Researcher: The target is a bacterial SCP orthologue domain-containing protein from Bifidobacteriaceae.

Target sequence: MVVILERDIKRGQCAWKAWCESANKAFNNGEEAIQITSDILNISPIDEALAVRYSLYLLENKVPGCAVEVRVAPFGAVKILEGPASDPHNLTPPDVIELDPQVWLRISCGITSWQQEKQCGHISAIGERDDLSDILPLDINL

Starting antibody Fv, with heavy (HC) and light (LC) chains each numbered sequentially: VH: QVQLQESGPGLVKPSQTLSLTCSFSGFSSSTGAVGVGWIRQPSGKGLEWLAHILLHDRKSYNPSLKSRLTISKDTSKNQVSLKITSVTAADTAVYFCAHEDFEPDGDDYWGQGTLVTVSS VL: DIQMTQSTSSLSASVGDRVTITCRASQSVKDILNWYQQKPGKAVKLLIYYADELASGVPSRFSGSGSGTDYTLTISSLQQEDFATYFCQQLHKYPYTFGQGTKLEIK

Co-folded model of the target and the binder:
């Protein structure tokens, strides 16, 4: 189960970088950061899906593991972070974080912070590992 | 099997509101990245994209028609509706709804179309 | 709006011919381009997505190519069932505009 097909990695990189660049431009032009969406940026659902999948792929590579599932419906999900060393079967269900694509994309490129989106009620998190602020935003040059 | 069927009034008078409904079925249980779009084709002419709605409530409209268009969904009935206000003869066309799938191996399906004529 | 131009509105060919249909965008559409087949009385069918990806169930004689502003649909050996109208559509920026269509007719 892969979040992005190998053939789509370059397409995803281009789409995510373009999303991030457009979002920064909109923010610098006076758009309120929390209101920036793919629709306001005139970015199609196809490019949005690729941007989400690529950025989740970056997250998975940055902090690999199976302890937390990050769900960005409808476009993708990844499992990240190492579980406890004392779990020999790895059968414990992951903690779950859910957020909308726009929320994920803003956080991923640093337009908003984890705390801003959480304070607005945009992040659903269940479990002990419910804060990814230390590993975000992602590196746009990757 | 994904299937889509348009329904509409057939005939509408100028200045009235045109209402269209797309009824769909046959979605796989895991097709969360699915949307429904509306496209029209005047007789003997090309296709014009009007609007779409994702099943997660994201909407987009053709900017040239945005002030006249409203798209909405009823998830309990598997229906998507399009309204076009203040119609003129230029709105006479075959209207299609189409399934949009953002999955890597997703299918894309169109309805058969429904003719709407704007005439006094 | 991004203008999509199919320079040929009608094309005559025989069964077995290699057919090429072109589509030009007024600006780059970053390969986010679909090809469709339309026949009278039938639902429109997706053939190619993302410029060169063959849609599920589409025969391998169909192929797409191109990048940036210039895109091509190729049918390598035309079959009787391929006589139809073909449209390109860009999905890079809304409105998601179509080419005007190329009707492929029996010679």
């Amino acid at each position: 189960m892969v979040v992005i097909l190998e053939r789509d990695i370059k397409r995803g990189q281009c789409a995510w970088k373009a999303w991030c660049e457009s979002a920064n431009k909109a923010f610098n032009n006076g758009e309120e950061a929390i209101q920036i969406t793919s629709d306001i940026l005139n970015i199609s659902p196809i490019d949005e899906a690729l941007a989400v999948r690529y950025s989740l792929y970056l997250l998975e590579n940055k902090v690999p593991g199976c302890a937390v599932e990050v769900r960005v419906a409808p476009f993708g999900a990844v499992k990240i972070l190492e579980g406890p060393a004392s779990d020999p079967h790895n059968l414990t269900p992951p903690d779950v974080i859910e957020l909308d694509p726009q929320v994920w994309l803003r956080i991923s490129c640093g337009i908003t912070s984890w705390q801003q989106e959480k304070q607005c009620g945009h992040i659903s998190a269940i479990g002990e590992r419910d804060d990814l602020s230390d590993i975000l935003p992602l590196d746009i040059n990757l | 099997q994904v299937q889509l069927q348009e329904s509409g009034p057939g005939l509408v008078k100028p200045s009235q509101t045109l209402s269209l409904t797309c009824s769909f079925s046959g979605f796989s249980s895991s097709t969360g990245a699915v949307g429904v779009g509306w496209i029209r084709q005047p007789s003997g002419k090309g296709l014009e994209w009007l609007a779409h709605i994702l099943l997660h409530d994201r909407k987009s409209y053709n900017p040239s028609l945005k002030s006249r268009l409203t798209i909405s969904k009823d998830t309990s009935k598997n229906q998507v509706s399009l309204k076009i206000t203040s119609v003129t003869a230029a709105d006479t066309a075959v209207y299609f709804c189409a399934h949009e799938d953002f999955e890597p191996d997703g299918d894309d399906y169109w309805g058969q179309g429904t003719l709407v004529t704007v005439s006094s | 709006d991004i203008q999509m131009t199919q320079s040929t509105s009608s094309l005559s060919a025989s069964v077995g011919d290699r057919v090429t249909i072109t589509c030009r965008a007024s600006q780059s559409v970053k390969d986010i381009l679909n090809w469709y087949q339309q026949k009278p009385g039938k639902a429109v069918k997706l053939l190619i997505y993302y410029a060169d990806e063959l849609a599920s169930g589409v025969p391998s004689r169909f192929s797409g190519s191109g990048s940036g502003t210039d895109y091509t649909l190729t049918i390598s050996s035309l079959q009787q069932e391929d006589f139809a109208t073909y449209f390109c559509q860009q999905l890079h920026k809304y409105p998601y505009t179509f080419g005007q269509g190329t009707k492929l007719e029996i010679k």

All structures and binding effects discussed here are computed rather than measured.

What does LC Ile32→Ser do?

Modeller: It is predicted to bind worse than the starting design, which remains the baseline. In CDR-L1, the isoleucine rests against target Ile46. A small, polar serine probably cannot replace that hydrophobic contact, though the variant's pose is too uncertain to confirm this.

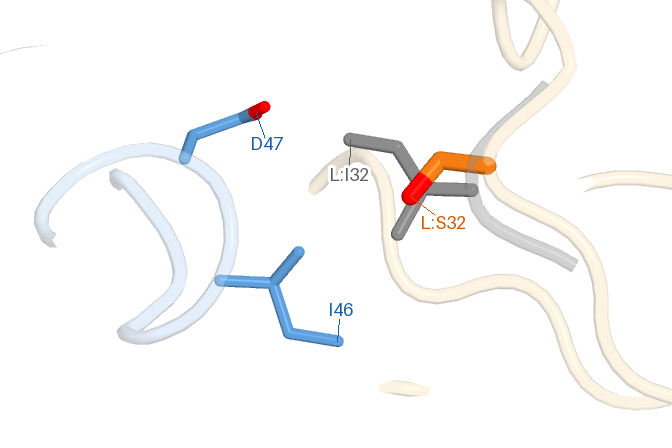
LC Ile32→Ser overlaid on the baseline pose near target Ile46 and Asp47, with the old side chain gray, the new one orange and target residues blue. In every panel, a dashed line is a polar contact in that particular model; some don't hold up in repeat predictions, and the text doesn't count them.

Researcher: How about HC Arg58→Tyr with LC Lys93→Leu?

Modeller: Predicted binding is far weaker. HC Arg58, in CDR-H2, forms a salt bridge with target Glu48, hydrogen-bonds to the target's Ile43 backbone and touches its Ser38 and Pro45. LC Lys93, in CDR-L3, lies against target Asn42. Removing two positive charges may suit this acidic patch poorly, but the variant cannot be placed reliably, and neither substitution is isolated.

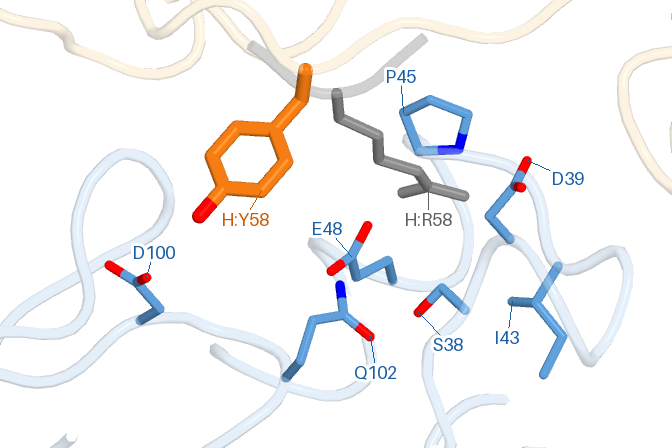
HC Arg58→Tyr overlaid on the baseline pose, with target residues including Ser38, Ile43, Pro45 and Glu48.

Researcher: And LC Tyr96→Ile?

Modeller: That comes out behind in the prediction. The CDR-L3 tyrosine packs against target Ser44, which a shorter, branched side chain may fail to reach. Without a dependable pose, that remains an inference.

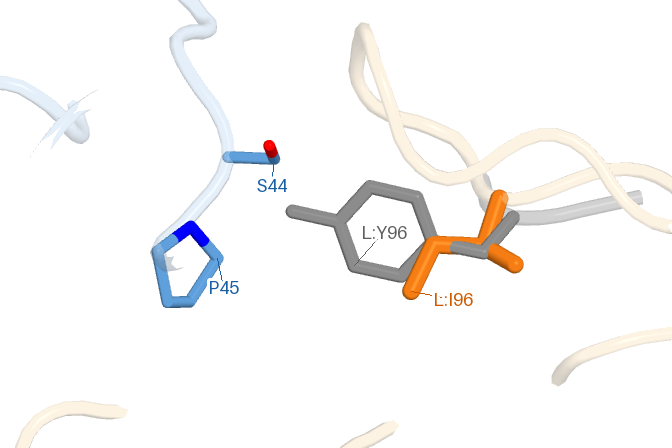
LC Tyr96→Ile beside target Ser44 and Pro45.

Researcher: What happens with HC Leu55→Tyr?

Modeller: It is expected to enhance affinity and becomes the baseline. The CDR-H2 leucine has no consistent target contact, whereas tyrosine hydrogen-bonds to target Glu48 and packs against target Pro74 and Phe75. A ring carrying a hydroxyl suits both jobs. These gains apparently outweigh losing the contact of HC His56 with target Pro74 and two LC hydrogen bonds.

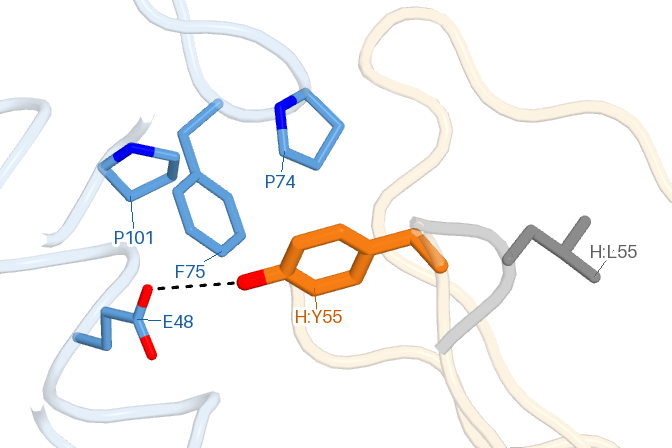
HC Leu55→Tyr with target Glu48, Pro74, Phe75 and Pro101.

Researcher: On that baseline, what about LC Lys30→Phe plus LC His92→Gln?

Modeller: The pair is predicted to be damaging. Neither side chain at LC position 30 engages the target steadily, and both at LC position 92 only graze target Asn42, Ser44 and Asp47. Elsewhere, LC Tyr94 loses its packing against target Asn42 while HC Phe102 picks up target Phe75. The contacts offer no clear cause.

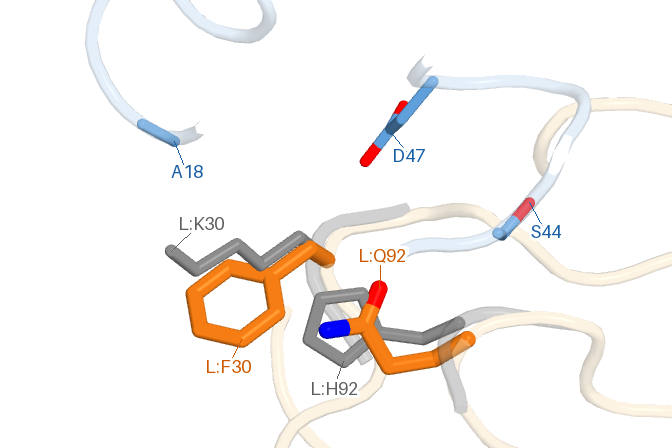
LC His92→Gln and LC Lys30→Phe with target Ala18, Ser44 and Asp47.

Researcher: How does HC Asp105→Gly fare alongside LC Tyr49→Trp?

Modeller: Predicted binding is about the same, so the baseline stays. CDR-H3 loses a salt bridge to target Arg7, while the framework tryptophan reaches target Ile46; the tyrosine only brushes target Arg7. LC Glu53 also loses packing against target Arg11 and nears the like-charged target Asp8. The added hydrophobic contact may offset these costs.

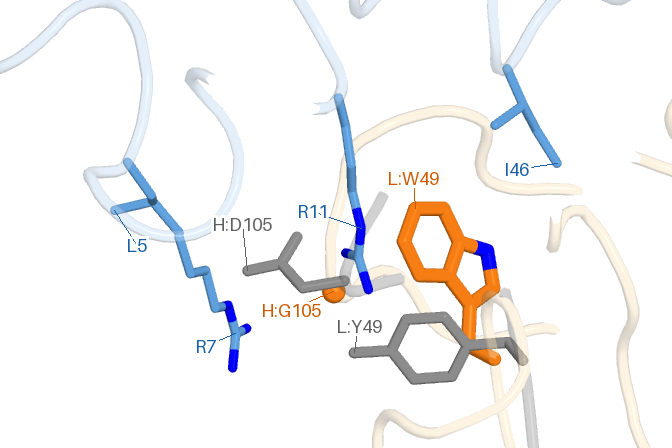
LC Tyr49→Trp and HC Asp105→Gly with target Leu5, Arg7, Arg11 and Ile46.

Researcher: What about HC Gly32→Leu?

Modeller: It is predicted to be tolerated, without benefit, and is not kept. This CDR-H1 glycine scarcely meets target Pro74, and leucine finds no lasting partner, so the added bulk seems to go unused.

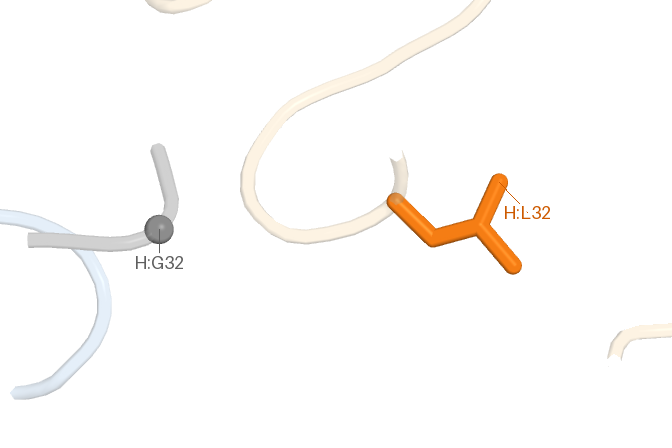
HC Gly32→Leu with the baseline binder overlaid on the variant's pose, and no target residue near enough to draw.

Researcher: And HC Thr31→Leu with HC Glu103→Thr?

Modeller: The variant comes out level in the prediction, and neither substitution carries forward. HC position 31 has no steady contact either way. In CDR-H3, neutral threonine reduces a salt bridge with target Arg53 to a glancing touch, while HC Ala33 loses target Phe75. New hydrogen bonds, from HC His56 to target Asp100 and LC Tyr50 to target Asp47, may compensate.

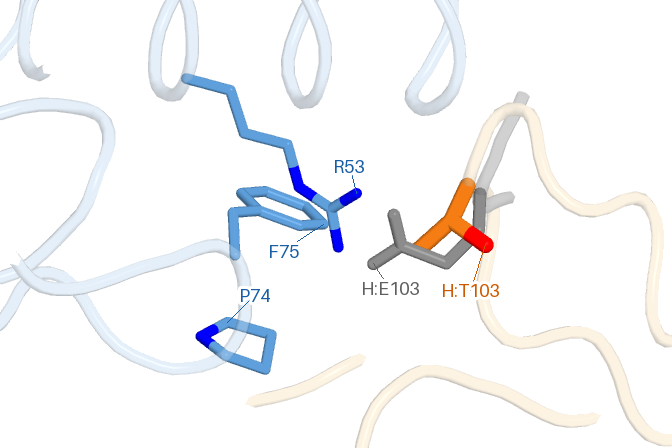
HC Glu103→Thr with target Arg53, Pro74 and Phe75.

Researcher: What comes of HC Ala33→Phe and LC Tyr94→Asn?

Modeller: Expected affinity hardly moves, leaving the baseline in place. Phenylalanine loses alanine's contacts with target Pro74 and Phe75, so a larger side chain need not pack more. Asparagine gives up tyrosine's packing and backbone hydrogen bond with target Asn42. Possibly balancing this, HC Phe102 meets target Phe75 and LC Tyr50 hydrogen-bonds to target Asp47.

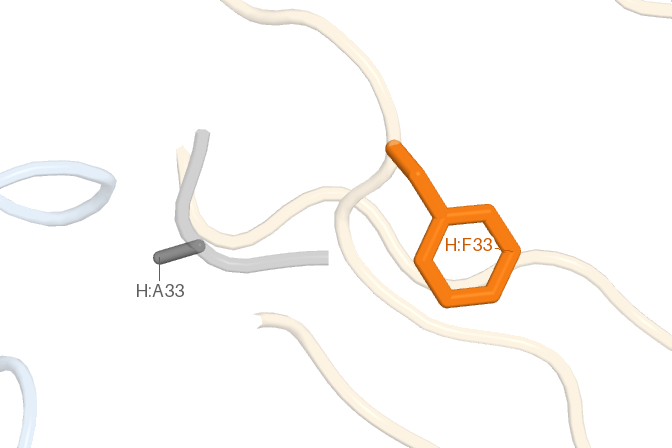
HC Ala33→Phe with the baseline binder overlaid on the variant's pose, and no target residue within drawing range.

Researcher: What does LC Lys30→Asn do alone?

Modeller: Predicted binding is essentially unchanged, so lysine stays. The asparagine adds a hydrogen bond to target Asp47, and LC Asp31 gains a salt bridge to target Arg11. Among other shifts, however, HC Glu103 loses its bridge to target Arg53. Contacts appear to be traded without net gain.

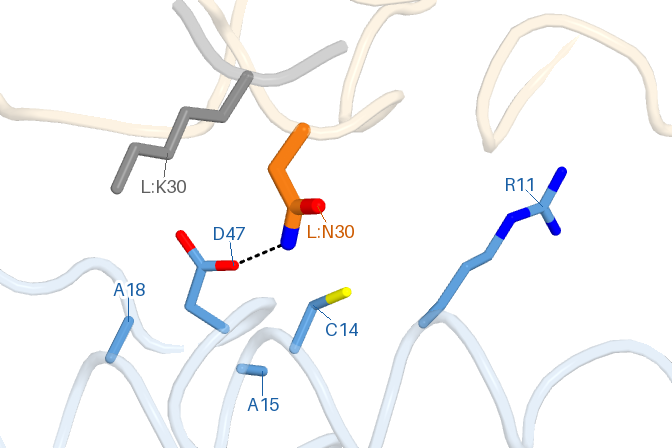
LC Lys30→Asn with target residues including Arg11, Ala18 and Asp47.

Researcher: Suppose HC Glu103→Thr is paired with LC Glu53→Asp?

Modeller: That is predicted to be tolerated but no better, and is not adopted. The shorter CDR-L2 acid keeps the salt bridges to target Arg7 and Arg11, though it loses packing on the latter and sits near target Asp8. Threonine again forfeits the bridge to target Arg53, suggesting that bridge is dispensable.

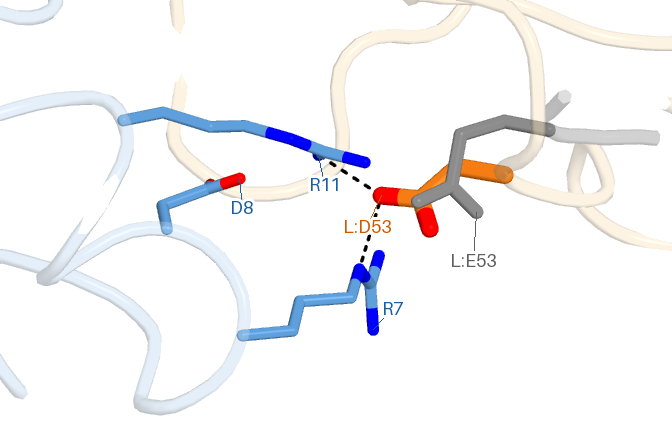
LC Glu53→Asp with target Arg7, Asp8 and Arg11.

Researcher: How about HC Gly106→Gln with LC Tyr94→Leu?

Modeller: This variant comes out ahead in the prediction, and both substitutions join the baseline. Glutamine just reaches target Ile46, where glycine has no regular contact, while leucine keeps only a trace of tyrosine's hold on target Asn42. Nearby, LC His92 gains a backbone hydrogen bond to target Ser44. HC Pro104 and LC Glu53 gain packing on target Arg53 and Arg7 respectively, though other contacts go, including the HC Glu103 bridge. The interface may settle differently, but the substituted residues' own contacts do not explain the result, and neither earns separate credit.

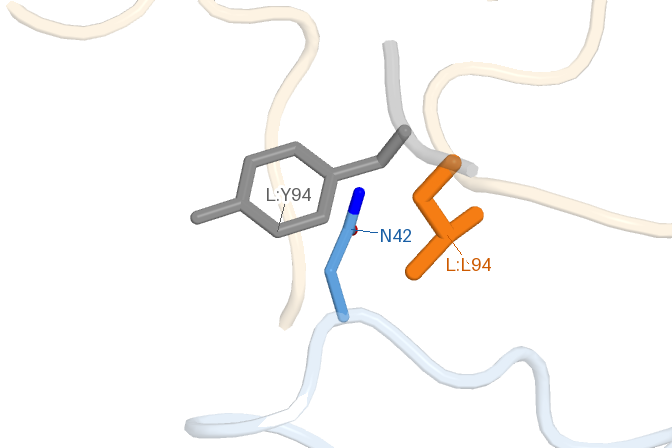
LC Tyr94→Leu beside target Asn42.

Researcher: And HC Leu54→His with HC Asp101→Lys?

Modeller: Together they are expected to reduce affinity sharply. The CDR-H2 leucine sits against target Pro45, a nonpolar surface that histidine may suit less well. The CDR-H3 aspartate has no stable target contact, but reversing its charge could disturb the loop. No trustworthy pose emerges, and either substitution could be responsible.

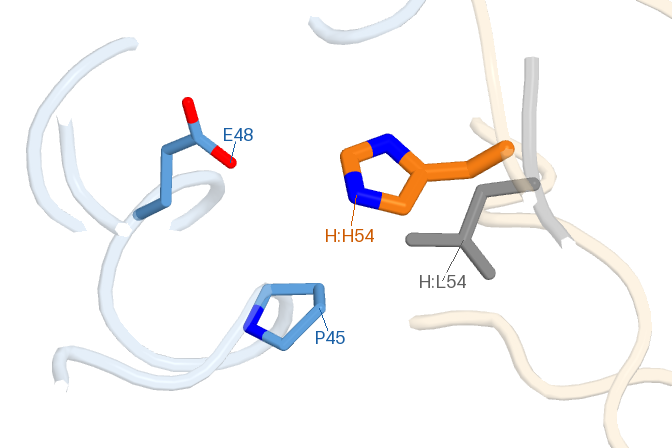
HC Leu54→His with target Pro45 and Glu48.

Researcher: What about HC His56→Lys with LC Asp52→Glu?

Modeller: Predicted binding is stronger, making this the baseline. In CDR-H2, lysine turns histidine's marginal contact with target Asp100 into a salt bridge. In CDR-L2, either acid bridges to target Arg11. HC Tyr55 gains target Ala73 but loses its hydrogen bond to target Glu48, and HC Ala33 leaves target Pro74 and Phe75. The new charge pair is a plausible contributor, although the longer acid may matter too.

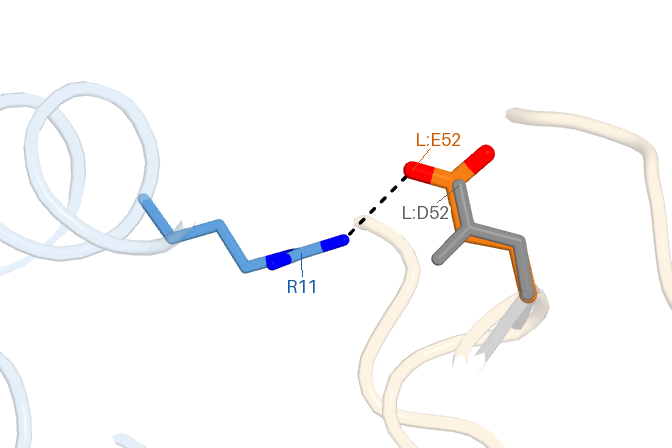
LC Asp52→Glu beside target Arg11.

Researcher: How do HC Arg58→His and HC Pro104→Leu compare?

Modeller: The variant is predicted to bind worse and is set aside. In this baseline, HC Arg58 bridges to target Asp39 and Glu48; the shorter, mostly neutral histidine only skims the former. Leucine keeps proline's contact with target Leu5 and adds target Arg53. The lost bridges probably outweigh that packing, consistent with the HC Arg58→Tyr variant, though neither changes the arginine alone.

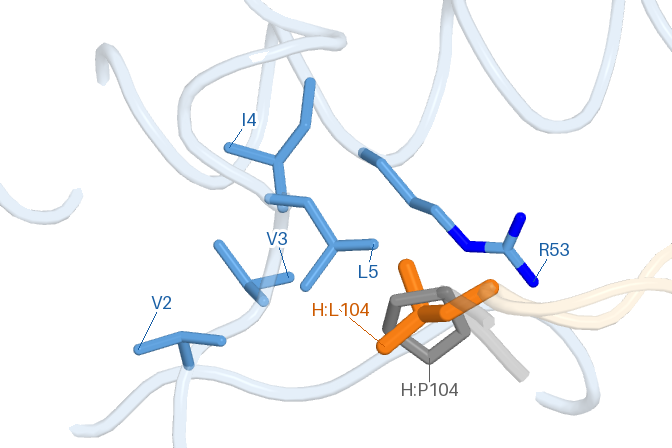
HC Pro104→Leu with target residues including Leu5 and Arg53.

Researcher: Which design ranks highest overall?

Modeller: The one combining HC Leu55→Tyr, HC His56→Lys, HC Gly106→Gln, LC Asp52→Glu and LC Tyr94→Leu. It is predicted to bind far better than the start, with a confidently modelled interface.

Its sequence: VH: QVQLQESGPGLVKPSQTLSLTCSFSGFSSSTGAVGVGWIRQPSGKGLEWLAHILYKDRKSYNPSLKSRLTISKDTSKNQVSLKITSVTAADTAVYFCAHEDFEPDQDDYWGQGTLVTVSS VL: DIQMTQSTSSLSASVGDRVTITCRASQSVKDILNWYQQKPGKAVKLLIYYAEELASGVPSRFSGSGSGTDYTLTISSLQQEDFATYFCQQLHKLPYTFGQGTKLEIK

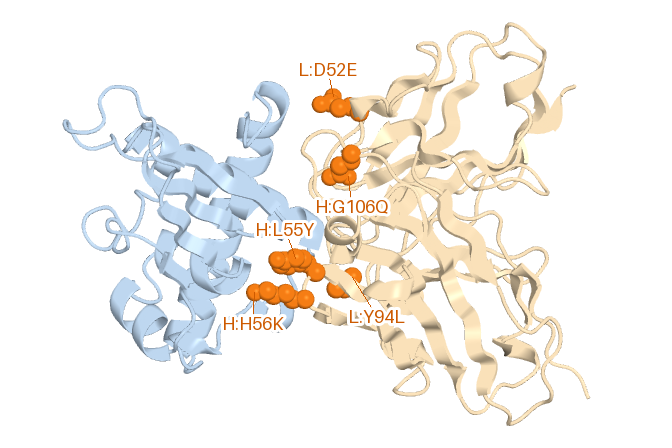
The whole final complex, with the target pale blue, the binder pale orange and side chains that differ from the start as orange spheres.

Researcher: What does this target want from a binder?

Modeller: The predictions favor nonpolar packing flanked by complementary charges. HC His52, HC Leu54, HC Phe102 and LC Leu94 cover target Pro45, while LC Ile32 and LC Leu91 meet target Ile46. Single substitutions support isoleucine at LC position 32, tyrosine at LC position 96 and tyrosine at HC position 55, beside target Pro74.

Long, positive side chains at HC positions 56 and 58 appear to suit target Asp100, Asp39 and Glu48, although that evidence comes from paired substitutions. Acids at LC positions 52 and 53 complement target Arg11 and Arg7.

The predictions argue against putting a small polar residue at LC position 32, removing the LC Tyr96 ring or replacing HC Arg58. They also disfavor HC Leu54→His with HC Asp101→Lys, and LC Lys30→Phe with LC His92→Gln. Extra bulk at HC positions 31 to 33 brings no predicted gain in these variants.